The target is a flavodoxin-like domain-containing protein from Lactobacillaceae.

Target sequence: MADTVLIYYSLTGLNDVIADRVRQKTGADVVKLEPDFNYPKAMYSCWDIVRKWRGVGSIPKHGQPLPDISKAPQLKGSLPDLAGYQRVIIGGPVWGWTMANPIMTFLTSANLSGKDVYAYWTCVNTDYNYEVDFKSLLPADAKYRKDLCIDSEISDNPEHLEQSLNQLLEFGD

Starting binder sequence: SLEPIEKVALDFIKKARKAKSPEEQKAAFKEFMAKADALRKKFTKKEIDDTVEKVFVKHNVIVWQFLTPD

Predicted starting complex, target first:
């Protein structure tokens, strides 16, 4: 059993690719979050779900409240047991202005107390409030070590992705 | 053919990748939605949805990244 676990979510496969690279570089155990719902990828269908489960308003501003996902689908199966891992890496896509629903569900349910936390997130060009919102869901005694925003320039260029991941994964904890 | 939809989607991806601020990205997405809606004169919602999804997935783009409030 590895000392490190990767918890991630992927809708379209990009985060699956990144997760495999992280696993290869670290030997981490890997847990893919699987919501009990097939989130649509189609543009018109997505708006109905945004209105239903994330609320709508103005473009996110500094300090804007997190989306209300209390009625969003839960994760399939049991939450990952973190007791055996000191280092937790958490990765997922930006949805709108912040974390995807499965990442938020995980963070509000998991026990990250005392853990060394590393984070990455994927976006096209703008990550909005992801870092601030992610940190707001961590317990006070979690140890936030490093993070990485993976925009399209990084994800489209394998050498840049490898270099960025190497920097993120230089553990000093 | 579905080429007019594909062109609208590809043009948006190019603009979104060049956007330097959240406001520029929102403006690009609003323009994309208007162009996609205009295609409703010739295409169904399903044809637009399916084609945009196919182009977006191929380019590692998901519509969820752009669904911000007005």
């Amino acid at each position: 059993m590895a000392d490190t676990v990767l918890i991630y979510y992927s809708l379209t496969g990009l985060n699956d690719v990144i997760a495999d690279r992280v696993r290869q570089k670290t030997g981490a155990d890997v847990v893919k979050l699987e919501p009990d719902f097939n989130y649509p990828k189609a543009m018109y269908s997505c708006w109905d779900i945004v209105r239903k489960w994330r609320g709508v308003g103005s473009i996110p501003k500094h300090g804007q409240p997190l989306p209300d996902i209390s009625k969003a689908p839960q994760l399939k199966g049991s939450l990952p047991d973190l007791a055996g891992y000191q280092r937790v890496i958490i990765g997922g896509p930006v949805w709108g202005w912040t974390m995807a629903n499965p990442i938020m569900t995980f963070l509000t349910s998991a026990n990250l107390s005392g853990k060394d936390v590393y984070a990455y997130w994927t976006c096209v060009n703008t990550d909005y409030n992801y870092e601030v919102d992610f940190k707001s869901l961590l317990p006070a005694d979690a140890k936030y070590r490093k993070d990485l925003c993976i925009d399209s320039e990084i994800s489209d260029n394998p050498e840049h992705l490898e270099q960025s991941l190497n920097q993120l994964l230089e553990f000093g904890d | 053919s579905l080429e007019p939809i594909e062109k609208v989607a590809l043009d948006f991806i190019k603009k979104a990748r060049k956007a330097k601020s959240p406001e520029e990205q929102k403006a690009a997405f609003k323009e994309f939605m208007a162009k996609a809606d205009a295609l409703r004169k010739k295409f169904t919602k399903k044809e637009i949805d399916d084609t945009v999804e196919k182009v977006f997935v191929k380019h590692n783009v998901i519509v969820w990244q752009f669904l911000t409030p007005d």

All structures and binding effects described here are computed, and none has been measured.

## Step 1: T68F

Thr68, in the binder's C-terminal loop, touches only Gly96 of the target. The model's verdict on T68F is improved binding.

The new ring keeps that contact and reaches the target's Ile59, Trp97 and Tyr128, while binder Gln65 gains a hydrogen bond to the backbone of target Thr126. Phenylalanine probably covers a hydrophobic patch that threonine is too small to span. The mutation is carried forward.

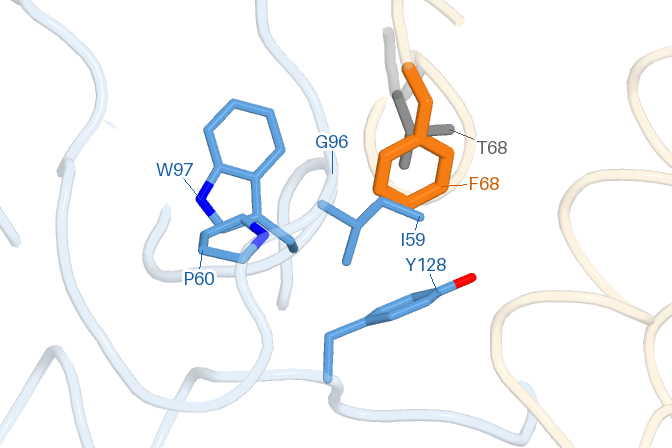
T68F near target Ile59, Gly96, Trp97 and Tyr128, with the old side chain gray, the new one orange and target residues blue. Only one of the repeated predictions is pictured each time, with dashes for its possible hydrogen bonds; the discussion ignores those that don't recur across predictions.

## Step 2: M33Y and D49P

Met33, in the binder's second helix, rests on target Met43. Asp49, in the third, touches target Ala42 and Tyr44 and hydrogen-bonds to the backbone of Met43 and Tyr44. In summary, M33Y with D49P is a large predicted setback.

The variant cannot be placed reliably on the target. Proline cannot make aspartate's side-chain hydrogen bonds and may distort the helix, though the bulkier tyrosine could also contribute.

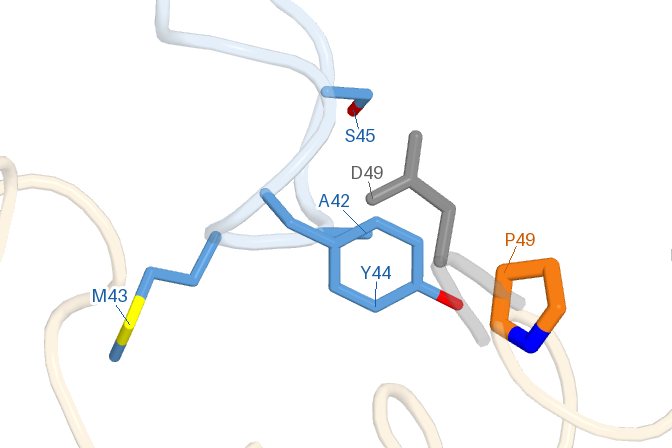
D49P beside target Ala42, Met43, Tyr44 and Ser45.

## Step 3: A16M and K18S

In the binder's first helix, Ala16 grazes target Val124 and Asn125, and Lys18 grazes Asn125. Together, A16M and K18S are expected to lower affinity sharply.

No dependable binding geometry emerges. Such marginal contacts explain little, although methionine may need more room than the alanine site offers.

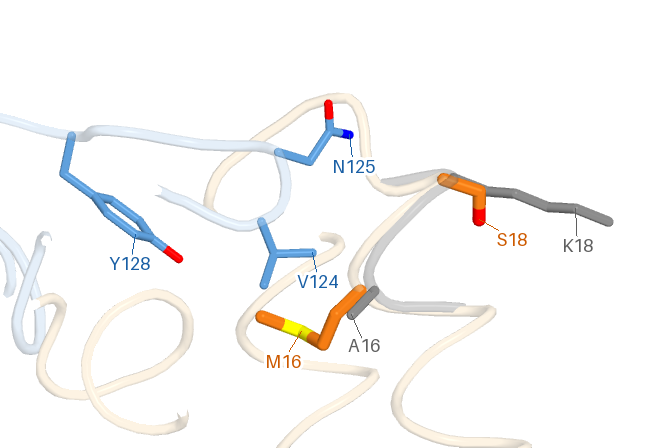
A16M and K18S overlaid on the earlier design's pose, near target Val124, Asn125 and Tyr128.

## Step 4: R17K and P69D

Arg17, in the binder's first helix, forms a salt bridge with target Asp156. Pro69, near the binder's C-terminus, lies against target Val56 and Gly57. With R17K and P69D, the binder is predicted to hold the target more firmly.

Lys17 preserves the salt bridge and touches target Ser152, while Asp69 forms a new bridge with target Arg54. The added charge pair is a plausible cause, but neither mutation is tested alone. Both are carried forward.

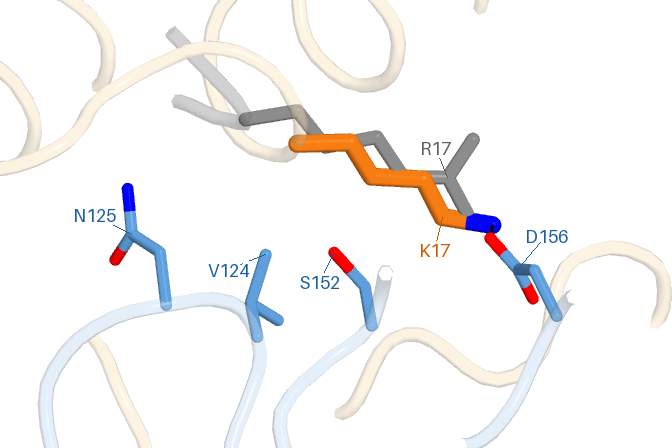
R17K beside target Val124, Asn125, Ser152 and Asp156.

## Step 5: D37R and I62K

Asp37, in the binder's second helix, hydrogen-bonds to target Tyr44. Ile62, in the binder's C-terminal loop, sits against target Thr12 and Pro93. Introducing D37R and I62K is predicted to weaken binding greatly.

The model finds no convincing complex. Reversing the charge at 37 may break the bond to the tyrosine, and lysine at 62 puts a charge where a hydrophobic side chain fitted. Either could be responsible.

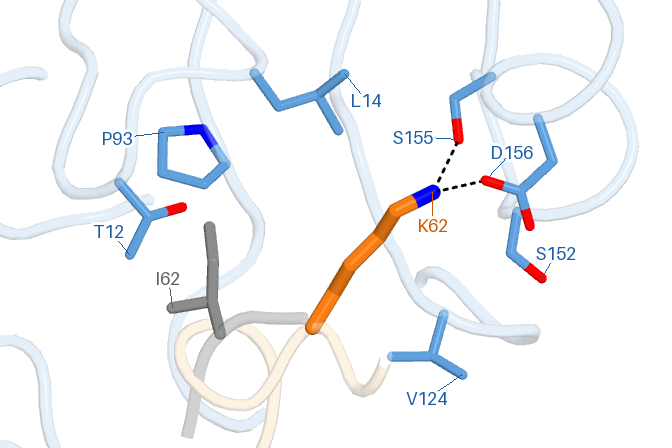
I62K among target Thr12, Leu14, Pro93 and Val124.

## Step 6: Q65W

Gln65, in the same binder loop, touches target Val94, Cys123 and Val124 and hydrogen-bonds to the backbone of Val124 and Thr126. Q65W renders the binder far less potent at binding in the model.

Its position on the target becomes uncertain. A rigid indole probably cannot fit where the slender glutamine lies, or reproduce the hydrogen bonding of its amide.

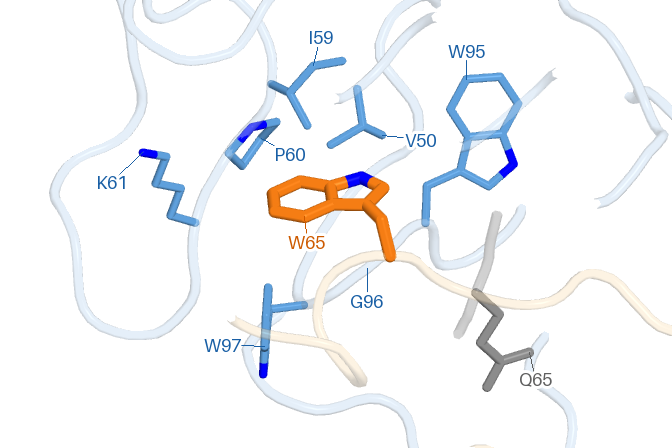
Q65W overlaid on the earlier design's pose, near target Val50, Ile59, Trp95, Gly96 and Trp97.

## Step 7: A16Q and W64F

Binder Ala16 lies at the edge of target Val124 and Asn125. Trp64, in the binder's loop, nestles among target Tyr39, Pro40, Cys46, Ile49 and Trp95. It hydrogen-bonds to the Pro40 backbone and pairs its own backbone with Gly96. The model output for A16Q with W64F is severely impaired binding.

No reliable pose is found. Phenylalanine is smaller than tryptophan and has no side-chain donor for Pro40, which may matter, but enlarging residue 16 could also do harm.

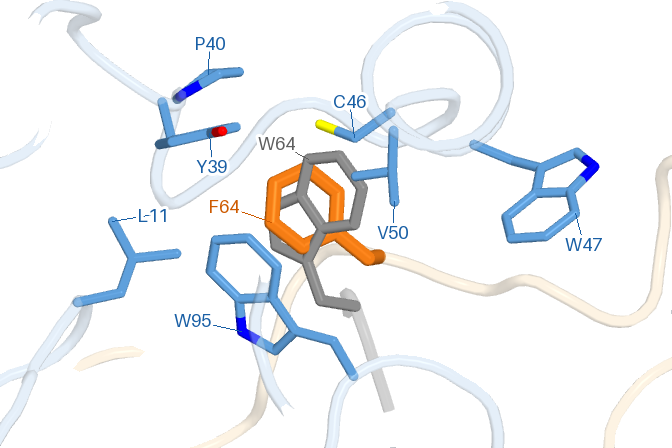
W64F among target Tyr39, Pro40, Cys46, Val50 and Trp95.

## Step 8: P22Y and W64T

Pro22, in the binder's second helix, touches target Thr126 and Tyr128, while binder Trp64 fills the pocket between target Tyr39 and Trp95. The computed result of P22Y with W64T is a major setback.

Tyr22 moves to target His62 and Trp97. Thr64 hydrogen-bonds to target Trp95 and keeps the backbone pairing with Gly96, but loses the rest of the pocket. Binder Gln65 and Phe66 also shed contacts. An underfilled pocket is a likely cause, though the shift at 22 may contribute.

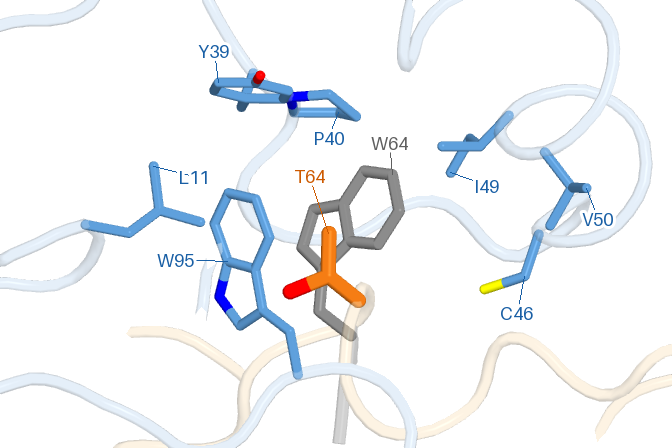
W64T among target Tyr39, Pro40, Cys46, Ile49 and Trp95.

## Step 9: Q65N

The binder's Gln65 reaches the backbone of target Val124 and Thr126. Shortening it by a methylene group, through Q65N, lowers the predicted affinity steeply.

Asn65 still touches Val124 but hydrogen-bonds to the backbone of target Val94 instead. Farther away, binder Met33 and Asp49 lose interactions with target Met43. Since a larger residue also fares badly here, the site seems to need glutamine's particular reach and shape.

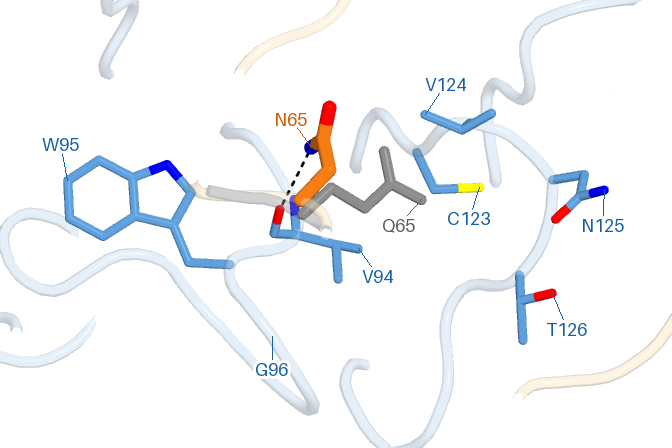
Q65N beside target Val94, Cys123, Val124 and Thr126.

## Step 10: A19V and D49R

Ala19, between the binder's first two helices, makes a backbone hydrogen bond to target Asn125. Binder Asp49 bonds to the backbone of target Met43 and Tyr44. With A19V and D49R, the binder is expected to grip the target much less firmly.

The complex cannot be modelled with confidence. Aspartate is well suited to accepting hydrogen bonds from backbone amides, a role neither arginine nor proline can fill. The branched valine may also strain the turn.

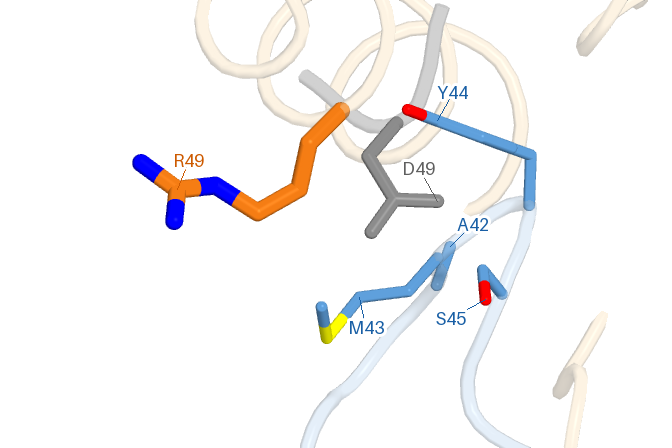
D49R beside target Ala42, Met43, Tyr44 and Ser45.

## Step 11: I48S and F66R

Ile48, in the binder's third helix, leans on target Tyr44, and Phe66, in its loop, leans on target Val124. Introducing I48S and F66R brings a large drop in computed binding.

The binder has no well-defined placement. Both mutations replace hydrophobic side chains with polar ones, which could weaken the interface or the binder's own fold.

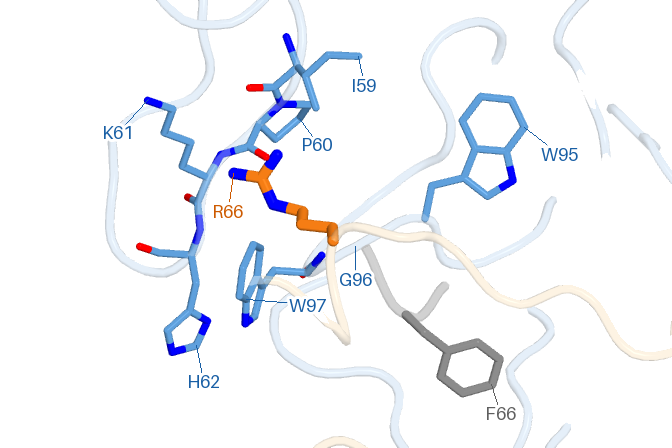
F66R overlaid on the earlier design's pose, near target Ile59, Lys61, Trp95 and Trp97.

## Step 12: P22L and V61W

Binder Pro22 meets target Thr126 and Tyr128, and Val61, in the binder's loop, meets target Val124. P22L and V61W render the binder a far weaker predicted partner.

Leu22 touches target Ile59 and Tyr128. Trp61 stays on Val124 and adds a backbone hydrogen bond to target Thr12. However, binder Phe32 and Met33 both leave target Met43, suggesting that the added bulk shifts the binder at the expense of distant packing.

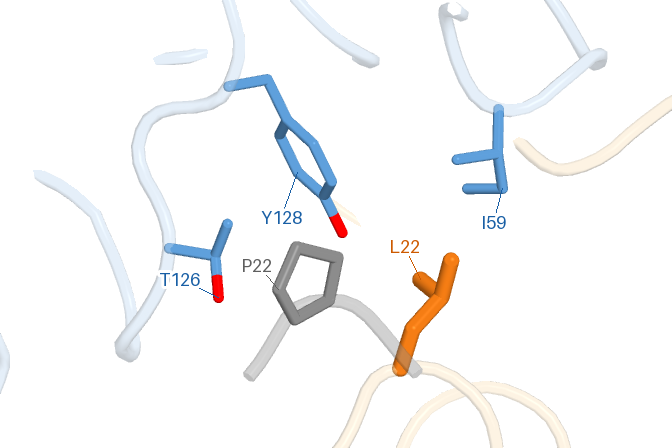
P22L near target Ile59, Thr126 and Tyr128.

## Step 13: Q25L and K45W

Gln25, in the binder's second helix, hydrogen-bonds to target Tyr128, and Lys45, in the third, lies along target Tyr44. For Q25L with K45W, the model reports greatly impaired binding.

Leu25 only brushes Tyr128 and its neighbors, while Trp45 stays on Tyr44. Binder Asp37 and Gln65 lose their hydrogen bonds to target Tyr44 and Thr126, respectively. The pair appears to give up polar interactions without gaining useful packing.

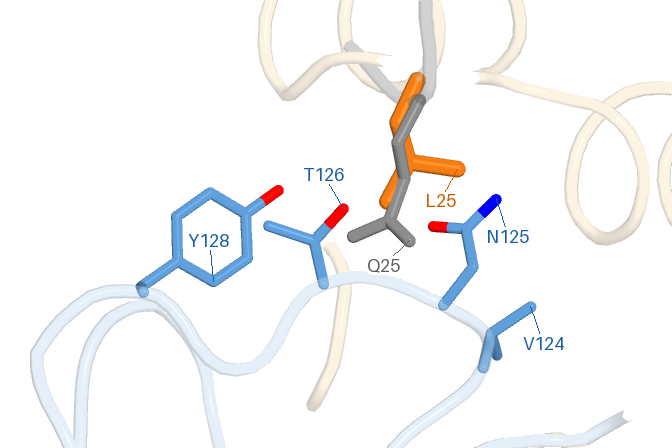
Q25L near target Val124, Asn125, Thr126 and Tyr128.

## Step 14: E53R

Glu53, in the binder's third helix, lies against target Lys41. E53R amounts to a predicted setback.

Arginine keeps the contact, so the difference is probably electrostatic: a positive charge now sits next to the lysine in place of a negative one.

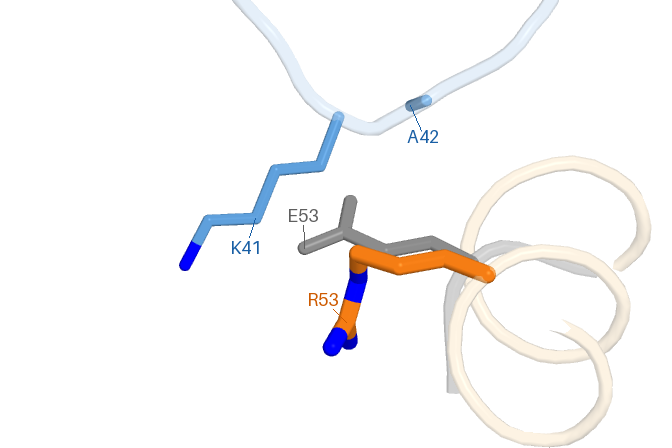
E53R beside target Lys41 and Ala42.

## Step 15: Q65I and L67N

In the binder's loop, Gln65 bonds to the target backbone at Val124 and Thr126, and Leu67 touches target Cys46, Trp47 and Val50. Q65I and L67N together cut the modelled affinity sharply.

No trustworthy pose results. Isoleucine removes the amide from a polar site, and asparagine brings one to a hydrophobic surface, so both are plausible mismatches.

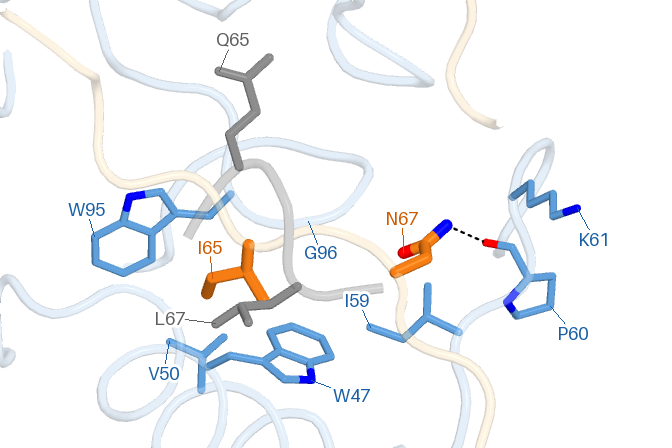
Q65I and L67N near target Trp47, Val50, Trp95 and Gly96.

## Step 16: V63L

Val63, in the binder's loop, fits against target Met43 and Cys46. With V63L, the binder is predicted to hold the target less firmly.

Leu63 touches Met43 but loses Cys46. Both side chains are hydrophobic, so shape probably decides the matter, with the compact valine fitting better.

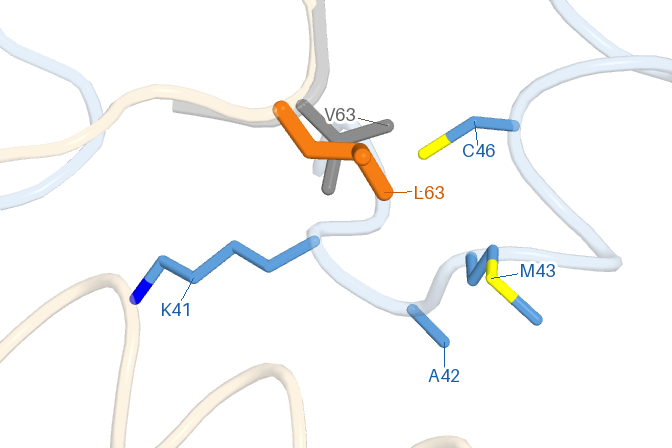
V63L beside target Lys41, Ala42, Met43 and Cys46.

## Step 17: V61I and L67I

Binder Val61 touches target Val124, and binder Leu67 touches target Cys46, Trp47 and Val50. Introducing V61I and L67I is predicted to raise binding greatly.

Ile61 stays on Val124, while Ile67 keeps Val50 and trades its other partners for target Trp95. Binder Phe29, Ile62 and Trp64 gain contacts with target Trp47, Lys41 and Trp53, respectively. Binder Pro22 loses its contact with target Thr126, and Gln65 loses its hydrogen bond there and its contact with Cys123, so these appear dispensable.

Small changes in hydrophobic shape seem to seat the loop better, though the two mutations' shares cannot be separated. Both are carried forward.

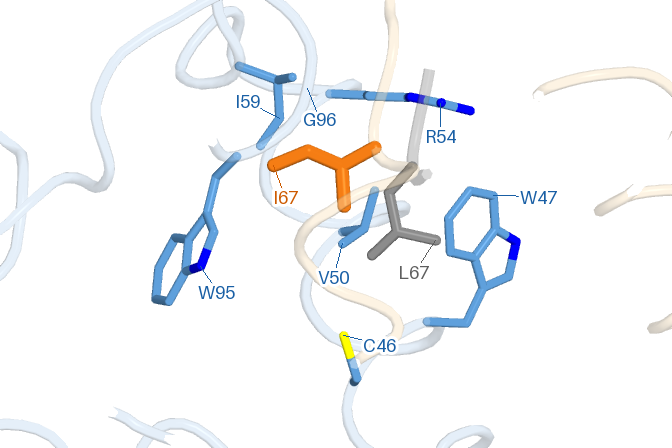
L67I among target Cys46, Trp47, Val50 and Trp95.

## Step 18: W64Y and I67Y

In the best design so far, binder Trp64 fills its pocket as far as target Trp53, and binder Ile67 touches target Val50 and Trp95. W64Y and I67Y render the binder less potent in the prediction.

Tyr64 keeps the hydrogen bonds to target Pro40 and Gly96 and gains Leu11, but no longer packs against Pro40 or Trp53. Tyr67 moves to target Gly57, Ser58 and Gly96. Binder Gln65 loses its backbone pairing with Gly96, and Phe68 leaves Gly96 and Trp97. Tyrosine seems a partial substitute at 64, while the ring at 67 may displace the loop.

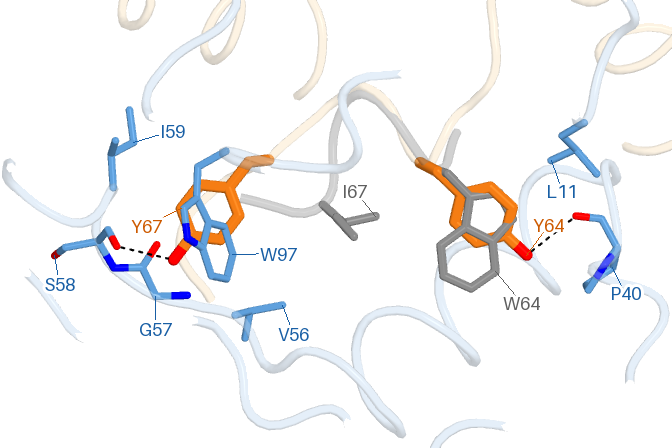
W64Y and I67Y near target Leu11, Pro40, Gly57, Ser58 and Trp97.

## The final design and what the target favors

The best design overall comes from step 17. It carries R17K, V61I, L67I, T68F and P69D, and its predicted binding is far better than that of the starting design, with a confidently modelled interface.

Final binder sequence: SLEPIEKVALDFIKKAKKAKSPEEQKAAFKEFMAKADALRKKFTKKEIDDTVEKVFVKHNIIVWQFIFDD

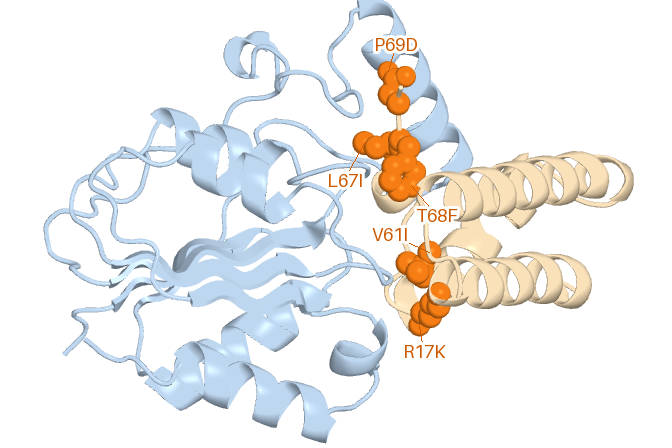
The final complex, with the target pale blue, the binder pale orange and the side chains that differ from the start as orange spheres.

The predictions favor a closely fitted C-terminal loop. Binder position 64 suits tryptophan, which fills the pocket around target Tyr39, Cys46 and Trp95 and bonds to Pro40. Position 65 favors glutamine, and 68 an aromatic ring against target Trp97 and Tyr128. Branched aliphatic residues suit the nearby sites: valine at 63 and isoleucine at 61, 62 and 67, although only 63 is tested alone.

The binder's helices supply hydrophobic cover for target Met43, Tyr44 and Trp47 through Phe29, Phe32, Met33 and Ile48, with hydrogen bonds from Gln25, Asp37 and Asp49. The favored charges complement the target: lysine at 17 for Asp156, glutamate at 53 for Lys41, and aspartate at 69 for Arg54 and Lys61.

The clearest things to avoid are replacing Gln65, lengthening Val63 and making position 53 positive. Paired mutations also caution against shrinking Trp64, removing Asp49, enlarging Ala16 or Pro22, placing large rings at 61 or 67, and putting polar side chains on the hydrophobic contacts.